# Engineering an antibody Fv against an AlpA family regulator

The target is an AlpA family phage regulatory protein from Pseudomonadaceae.

Target sequence: MTIEQVDRLLTVKEVLAMVAIGKTKLYEMIQLEEFPEPIKLGQMSRWSLLEVQEWITQQKNNRAA

Starting Fv, numbered sequentially along each chain: VH: QVQLVQSGAEVKKPGSSVKVSCKASGGSFSRSTFSWVRQAPGQGLEWMGWIFPLYGTTNYAQKFQGRVIITADESSNTAYMELNSLKSEDTAVYYCAKGPRRGLFFFFSEGSTRLEIWGQGTMVTVSS VL: DIVLTQTPLSLPVSLGDQASISCRSSQSLQDDIGINYLHWYLQKPGQSPKLLIYKGKTRASGVPDRFSGSGSGTDFTLKISRVEAEDLGVYFCSQDFENNHITFGAGTKLELK

Folding the sequences together gives this model.
């Protein structure tokens, strides 16, 4: 694994900044399983950086013609 | 597209053991939980435990702790459930069921392990 | 373990009726971002269970829109707007909240009167 592939846990604020969407839309996508599931640390939700990046790549590959 | 195919029906004597197999085709094997759920004749559903094959991590219902062993073989995409010290009340249909694909951090957290795809069931009859 | 209580246990209907099934949990199934870890399954006679509704309200693939799930926290409802013959069977709620054991409700048998 290279340094650029090191994972880390993101807060909801960091995820929203990375994907440029609102909190309501993010939670709706999680409900529909259109976005990576959060990791639960007690009552807190976190997201894997690598999983969010994979999701972004999938969105780039799914562009409408 | 994802299918779970279970081994055939078995008739067992009290005190013996049974091992049921569940072969997955399609989908992600190592990153999905595989649960075992049983249903006695005319009764409801009873969860026995799950395995997360990537790490070999298991979680057993307390009722079955010490009697059930759930394993997975990644090379054959097959999960197994072994139930020891069988009694007549263990007569049931045993289902395997697959949960959604999980991320690498499943070990640290509890995403949904709902039962998306079910096998056809395996009847295990325990009679003297 | 989290206990799920379904009511009613038996629900006689005529075809075309609306049906409503309740599931109550001994503790909240809702997480910090509002996701409810409560799911509904249908077991038709002689078949394996099938997932109908997940996360309280989202229909699984291929499930007709006459099925709807609602509720949050401890109180959940499954509704069928117009019962059809293929809807007959036993409905189970189930939870997979946090790092605990999966549990099921006792089931509700939807049957012709």
């Amino acid at each position: 694994m290279t340094i650029e592939q090191v994972d880390r846990l993101l807060t909801v604020k960091e995820v929203l900044a990375m994907v440029a969407i609102g909190k309501t839309k993010l939670y709706e996508m999680i409900q529909l399983e259109e976005f990576p599931e959060p990791i639960k640390l007690g009552q807190m939700s976190r997201w894997s950086l690598l999983e969010v990046q994979e999701w972004i790549t999938q969105q780039k590959n799914n562009r409408a013609a | 597209q994802v299918q779970l195919v279970q081994s055939g029906a078995e008739v067992k004597k009290p005190g013996s053991s049974v091992k049921v197999s569940c072969k997955a085709s399609g989908g992600s094997f190592s990153r999905s939980t595989f649960s075992w759920v049983r249903q006695a004749p005319g009764q409801g559903l009873e969860w026995m435990g799950w395995i997360f094959p990537l790490y070999g991590t298991t979680n057993y219902a307390q009722k079955f702790q010490g009697r059930v062993i759930i394993t997975a073989d990644e090379s054959s995409n097959t999960a197994y459930m072994e139930l020891n010290s069988l009694k007549s009340e263990d007569t049931a249909v045993y289902y395997c069921a697959k949960g959604p694909r999980r991320g690498l951090f499943f070990f640290f957290s509890e995403g949904s392990t709902r039962l998306e795809i079910w096998g056809q069931g395996t009847m295990v009859t325990v009679s003297s | 373990d989290i206990v799920l209580t379904q009511t009613p246990l038996s629900l006689p209907v005529s075809l075309g009726d609306q049906a409503s099934i309740s599931c109550r949990s001994s503790q909240s199934l809702q997480d910090d971002i509002g996701i409810n870890y409560l799911h509904w399954y249908l077991q038709k006679p002689g078949q394996s269970p099938k997932l109908l509704i997940y996360k309280g309200k989202t229909r699984a693939s291929g499930v007709p829109d006459r099925f709807s799930g609602s509720g949050s926290g401890t109180d959940f409802t499954l509704k069928i707007s117009r019962v059809e013959a293929e809807d007959l069977g036993v409905y189970f709620c189930s939870q997979d909240f946090e790092n605990n054991h999966i549990t099921f409700g006792a089931g509700t048998k939807l049957e012709l009167k």

None of these antibodies has been made or assayed, so all structures and binding effects are predictions.

## CDR-H3 and the light-chain loops

Step 1 combines heavy Leu104Val with light Asp32Glu and Lys55Ala, and predicted binding is greatly reduced. The variant cannot be placed reliably on the target. In the starting design, heavy Leu104 only grazes the target, but light Asp32 (CDR-L1) pairs with target Lys40 and hydrogen-bonds to Ser45, while light Lys55 (CDR-L2) pairs with target Glu33 and Glu37. Disturbing these charged contacts is a plausible cause, though the edits cannot be separated.

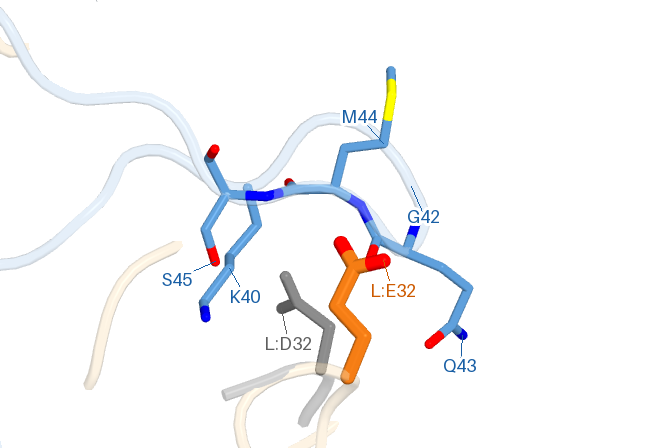
Light Asp32Glu overlaid on the earlier pose near target Lys40 and Ser45, with the old side chain gray, the new one orange and target residues blue. Only one of the repeated predictions is pictured each time, with dashes for its possible hydrogen bonds; the discussion ignores those that don't recur across predictions.

Step 2, heavy Phe105Asn in CDR-H3, leaves predicted binding essentially unchanged. The ring lies against target Asp7, Leu9, Ile39 and Ser48, whereas asparagine keeps Ile39 and hydrogen-bonds to Asp7. The polar bond may offset the lost packing. The starting design remains the incumbent, the best so far.

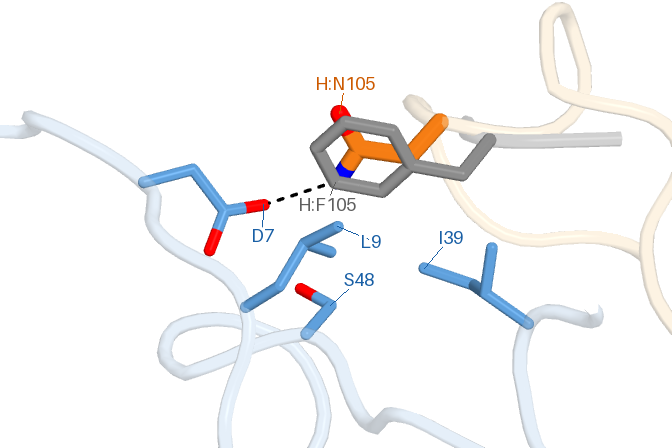
Heavy Phe105Asn beside target Asp7, Leu9, Ile39 and Ser48.

Step 3, heavy Ser109Asp, is predicted to be neutral. Serine skims target strand residues Ile39 and Lys40; aspartate rests against Ile39 and bonds to the Lys40 backbone. Heavy Glu110 and light Phe97 also gain contacts, yet the fuller interface brings no evident benefit, and the edit is not kept.

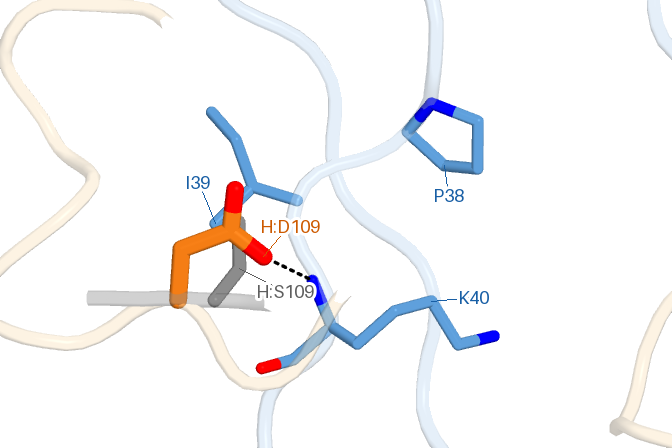
Heavy Ser109Asp beside target Ile39 and Lys40.

Step 4, heavy Glu110Leu, gives a predicted gain and becomes the incumbent. Glutamate only brushes target Lys40, and leucine makes no lasting contact, so the contacts do not explain the result. Removing a negative charge near a rather acidic surface may help, as may a change in loop conformation.

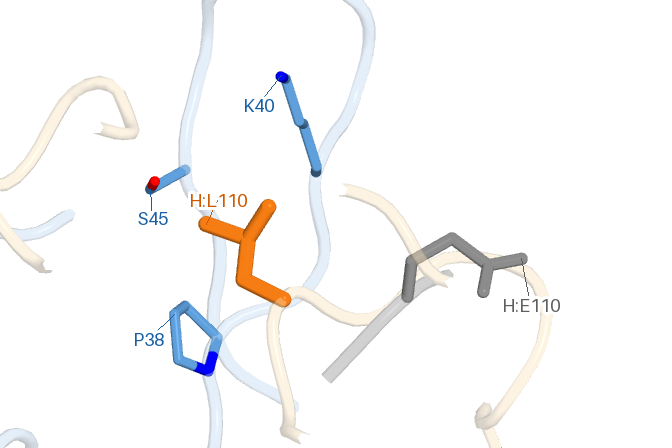
Heavy Glu110Leu near target Pro38, Lys40 and Ser45, with the old binder overlaid on the new pose.

Step 5, light Lys57Thr in CDR-L2, is expected to reduce affinity and is discarded. Lysine lies along target Gln31, a helix residue, while threonine hydrogen-bonds to it. The new bond apparently fails to replace the longer side chain or its charge.

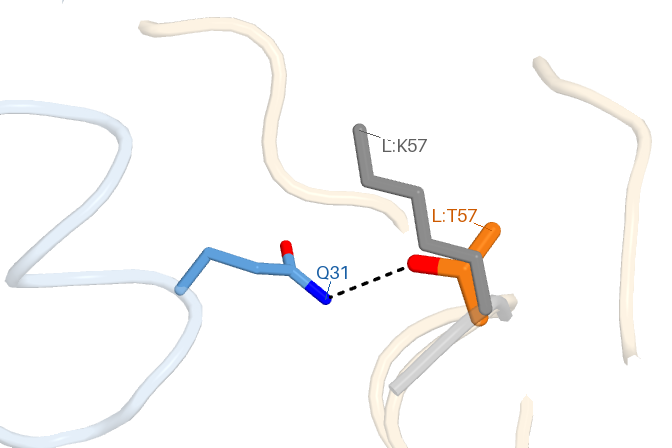
Light Lys57Thr beside target Gln31.

Step 6 joins heavy Leu104Gly to light Ile35Met and Lys55Gln, producing a large predicted loss. No dependable pose emerges. In the incumbent, light Ile35 sits against target Ile30 and Gln31, and light Lys55 bonds to the Ile30 backbone and pairs with Glu33. Glutamine cannot form that salt bridge, and methionine and glycine add flexibility. As in step 1, suspicion falls on Lys55, but heavy position 104 also changes in both.

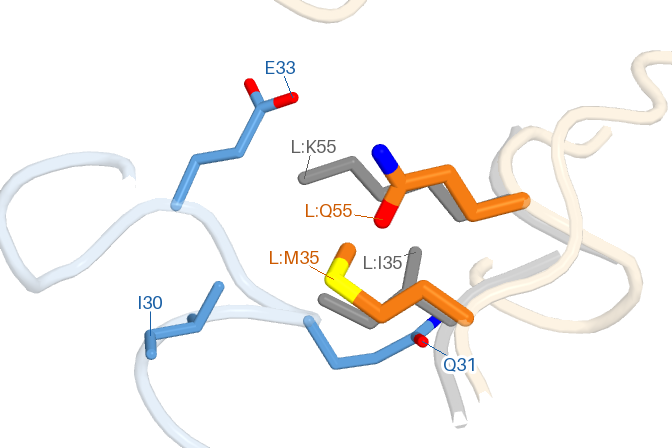
Light Lys55Gln and Ile35Met overlaid on the earlier pose near target Ile30, Gln31 and Glu33.

## Around target Glu37 and Glu51

Step 7 introduces heavy Arg102Tyr and Phe105Tyr with light Glu98Asp, and the variant is predicted to bind far more weakly. Its position on the target is uncertain. In the incumbent, heavy Arg102 pairs with target Glu37, heavy Phe105 now lies against target Glu51, and light Glu98 has no stable contact. The tyrosines may be hard to accommodate, but no single edit can be blamed.

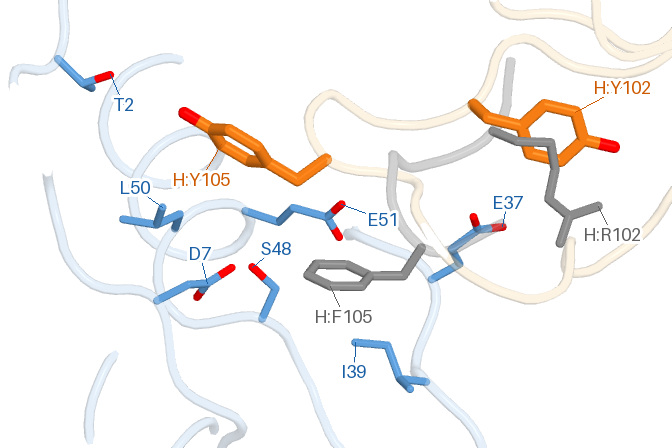
Heavy Phe105Tyr and Arg102Tyr overlaid on the earlier pose near target Glu37 and Glu51.

Step 8, heavy Leu104Ser and Arg114Lys with light Asp31Thr, is expected to enhance affinity greatly, and all three edits enter the incumbent. The pose shifts. Where heavy Leu104 hardly reaches target Glu51, serine settles against this helix residue and bonds to it through its own backbone. Heavy Lys114 preserves the salt bridge to target Glu33, and light Thr31 meets target Lys40, which Asp31 had ceased to contact.

Heavy Arg102 also gains a salt bridge to target Glu51 and a bond to the Glu37 backbone, and heavy Phe106 reaches target Asp7. A small polar residue at 104 may let CDR-H3 approach more closely, but the credit belongs to the set.

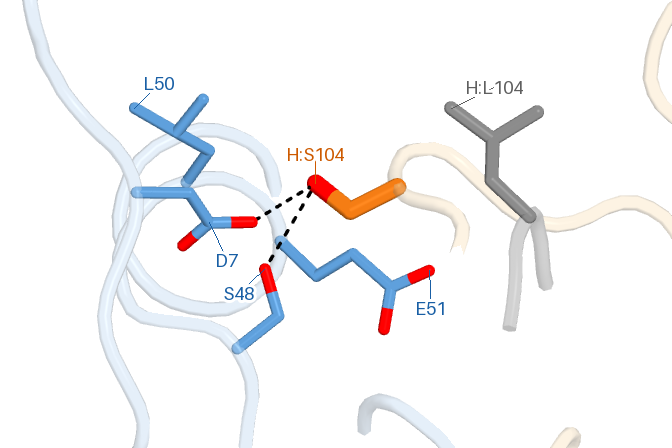
Heavy Leu104Ser near target Asp7, Ser48, Leu50 and Glu51.

Step 9, heavy Ser104Asn and Phe106Leu with light Tyr37Asp, is predicted to be very damaging. Asn104 loses the backbone bond to target Glu51. Phe106 spans target Asp7, Leu9, Ile39 and Ser48, of which the smaller leucine retains only Ile39. Light Tyr37 (CDR-L1) lies against target Glu37 and Lys40 and hydrogen-bonds to Glu37; aspartate offers just a salt bridge to Lys40. Any of these losses could contribute.

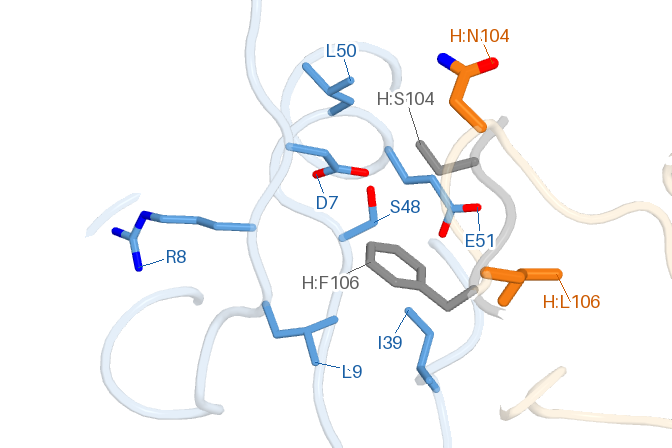
Heavy Phe106Leu and Ser104Asn near target Asp7, Leu9, Ile39 and Glu51.

Step 10 makes light Tyr37Arg alone, and predicted binding again drops sharply. Arginine forms a salt bridge with target Glu37, but the pose moves: heavy Ser104 loses its bond to target Glu51, and heavy Phe106 leaves Asp7 and Ser48. A neutral ring seems to suit this spot between opposite charges, perhaps helping to position CDR-H3 as well. The tyrosine stays.

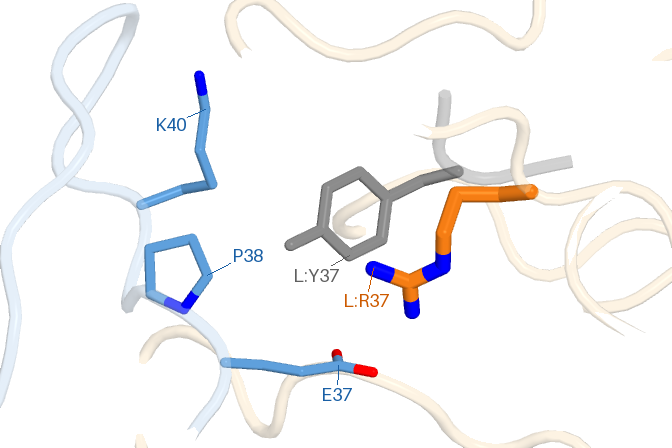
Light Tyr37Arg beside target Glu37, Pro38 and Lys40.

With step 11, heavy Gly103Ala and Phe106Ala plus light Thr58Arg, comes another large predicted loss. Ala103 lacks glycine's backbone bond to target Glu51, and Ala106 leaves the patch around target Leu9 and Ile39 altogether. Light Arg58 trades threonine's hydrogen bond to target Gln31 for packing against Gln31 and Leu32. Together with step 9, this suggests that heavy position 106 needs a large side chain, although neither step isolates it.

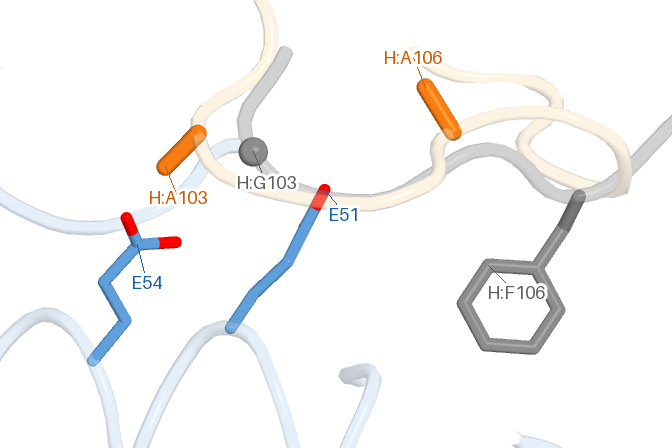
Heavy Phe106Ala and Gly103Ala, with target Glu51 and Glu54 drawn and the old binder overlaid on the new pose.

## Around target Gln31, Glu33 and the Lys40 strand

Step 12, heavy Ser109Gln and Ser112Tyr with light Tyr54Lys, is predicted to be tolerated, without displacing the incumbent. Heavy Tyr112 keeps serine's contact with target Glu37 and adds a hydrogen bond to Glu33. Light Lys54, a framework position, gives up tyrosine's bond to the target Leu32 backbone for a salt bridge to Glu33. Heavy Gln109 rests on target Ile39, but positions 109 and 111 lose their bonds to Lys40. Gains and losses may cancel.

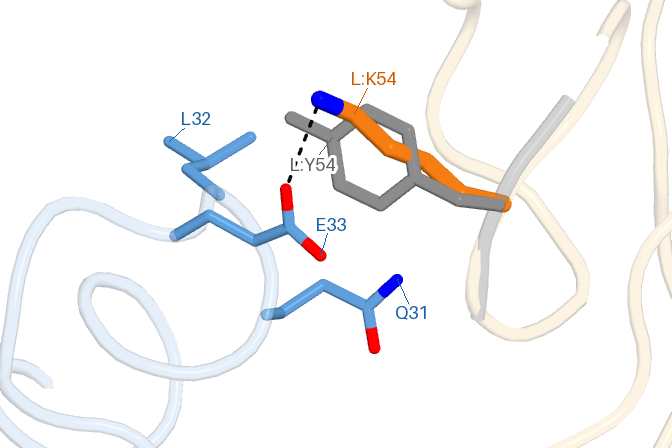
Light Tyr54Lys beside target Gln31, Leu32 and Glu33.

Step 13, heavy Arg102Asn, leaves predicted affinity about the same and is not adopted. Asparagine only skims target Glu51, giving up arginine's salt bridge there and its bond to the Glu37 backbone. Well-connected residues can be dispensable, perhaps because exposed polar contacts barely repay the cost of displacing water.

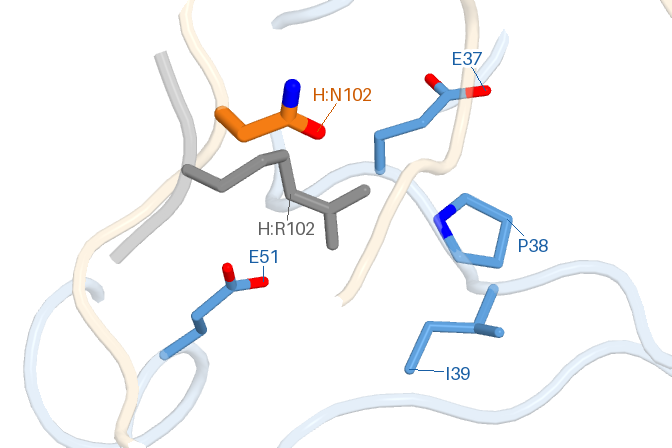
Heavy Arg102Asn near target Glu37 and Glu51.

In step 14, light Tyr54Asn, Lys57Asn and Thr58Asp are expected to weaken binding severely. Asn57 hydrogen-bonds to target Gln31, as threonine did in step 5, but Asn54 and Asp58 lose their predecessors' bonds to target Leu32 and Gln31. The unedited light Lys55 also loses its hold on target Ile30 and Glu33. Shorter side chains and a more negative charge probably suit this region poorly.

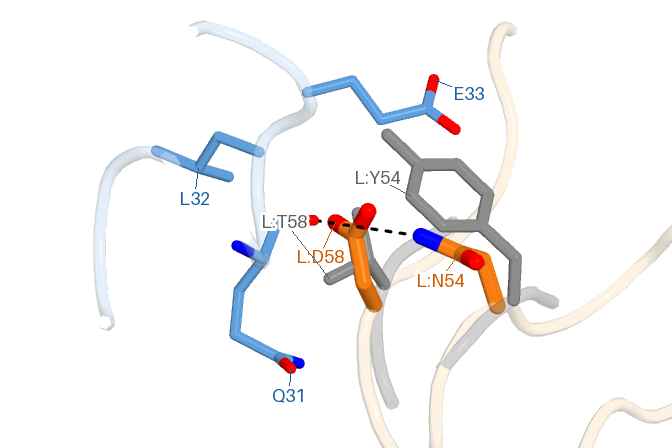
Light Tyr54Asn and Thr58Asp near target Gln31, Leu32 and Glu33.

Step 15 combines heavy Arg101Lys and Gly111Leu with light Thr31Ser, and predicted binding is reduced. Heavy Lys101 fails to keep arginine's salt bridge to target Glu54, heavy Leu111 loses glycine's backbone bond to target Lys40, and light Ser31 drifts from Lys40. New hydrophobic contacts, from heavy Phe107 to target Leu9 and from heavy Leu110 to target Ile39 and Leu41, apparently do not compensate.

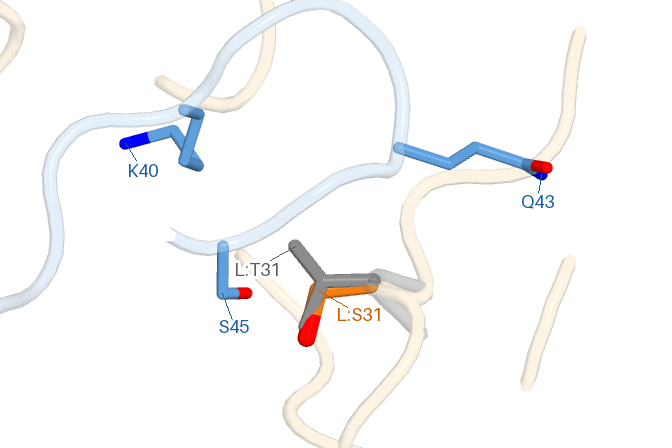
Light Thr31Ser near target Lys40, Gln43 and Ser45.

## The resulting interface

The best design is the incumbent from step 8, carrying heavy Leu104Ser, Glu110Leu and Arg114Lys and light Asp31Thr. Its interface is modelled with confidence, and it is predicted to bind far more tightly than the starting Fv.

Final sequence: VH: QVQLVQSGAEVKKPGSSVKVSCKASGGSFSRSTFSWVRQAPGQGLEWMGWIFPLYGTTNYAQKFQGRVIITADESSNTAYMELNSLKSEDTAVYYCAKGPRRGSFFFFSLGSTKLEIWGQGTMVTVSS VL: DIVLTQTPLSLPVSLGDQASISCRSSQSLQTDIGINYLHWYLQKPGQSPKLLIYKGKTRASGVPDRFSGSGSGTDFTLKISRVEAEDLGVYFCSQDFENNHITFGAGTKLELK

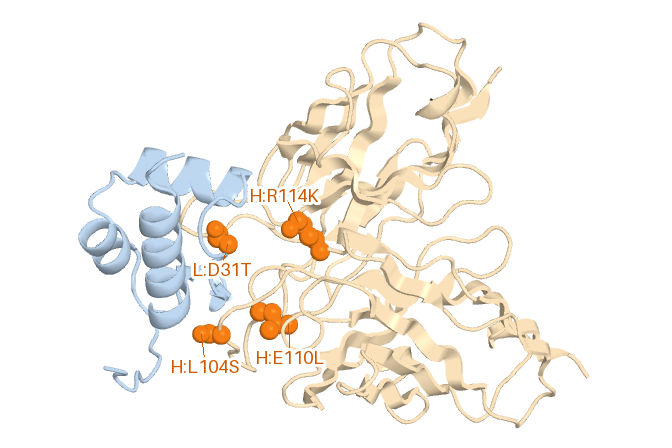
The final complex, with the target pale blue, the binder pale orange and side chains that differ from the start as orange spheres.

The clearest preferences in the predictions come from single edits: tyrosine over arginine at light 37, between target Glu37 and Lys40; lysine over threonine at light 57, beside target Gln31; and leucine over glutamate at heavy 110.

Less certainly, because the evidence comes from combined edits, the predictions favor small residues at heavy 103 and 104 against target Glu51, a large ring at heavy 106 over target Leu9 and Ile39, and arginine at heavy 101 for target Glu54. Heavy Gly111 and light Thr31 and Asp32 suit the target's Lys40 to Ser45 stretch. Light Lys55 and heavy Lys114 supply positive charge for target Glu33, while light Ile35 and Thr58 meet the Ile30 and Gln31 helix. Heavy 102, 105 and 109 each accept at least one polar replacement.

The predictions argue against shrinking heavy Phe106, stripping positive charge from CDR-L2, or giving up packing and backbone bonds merely to add a salt bridge.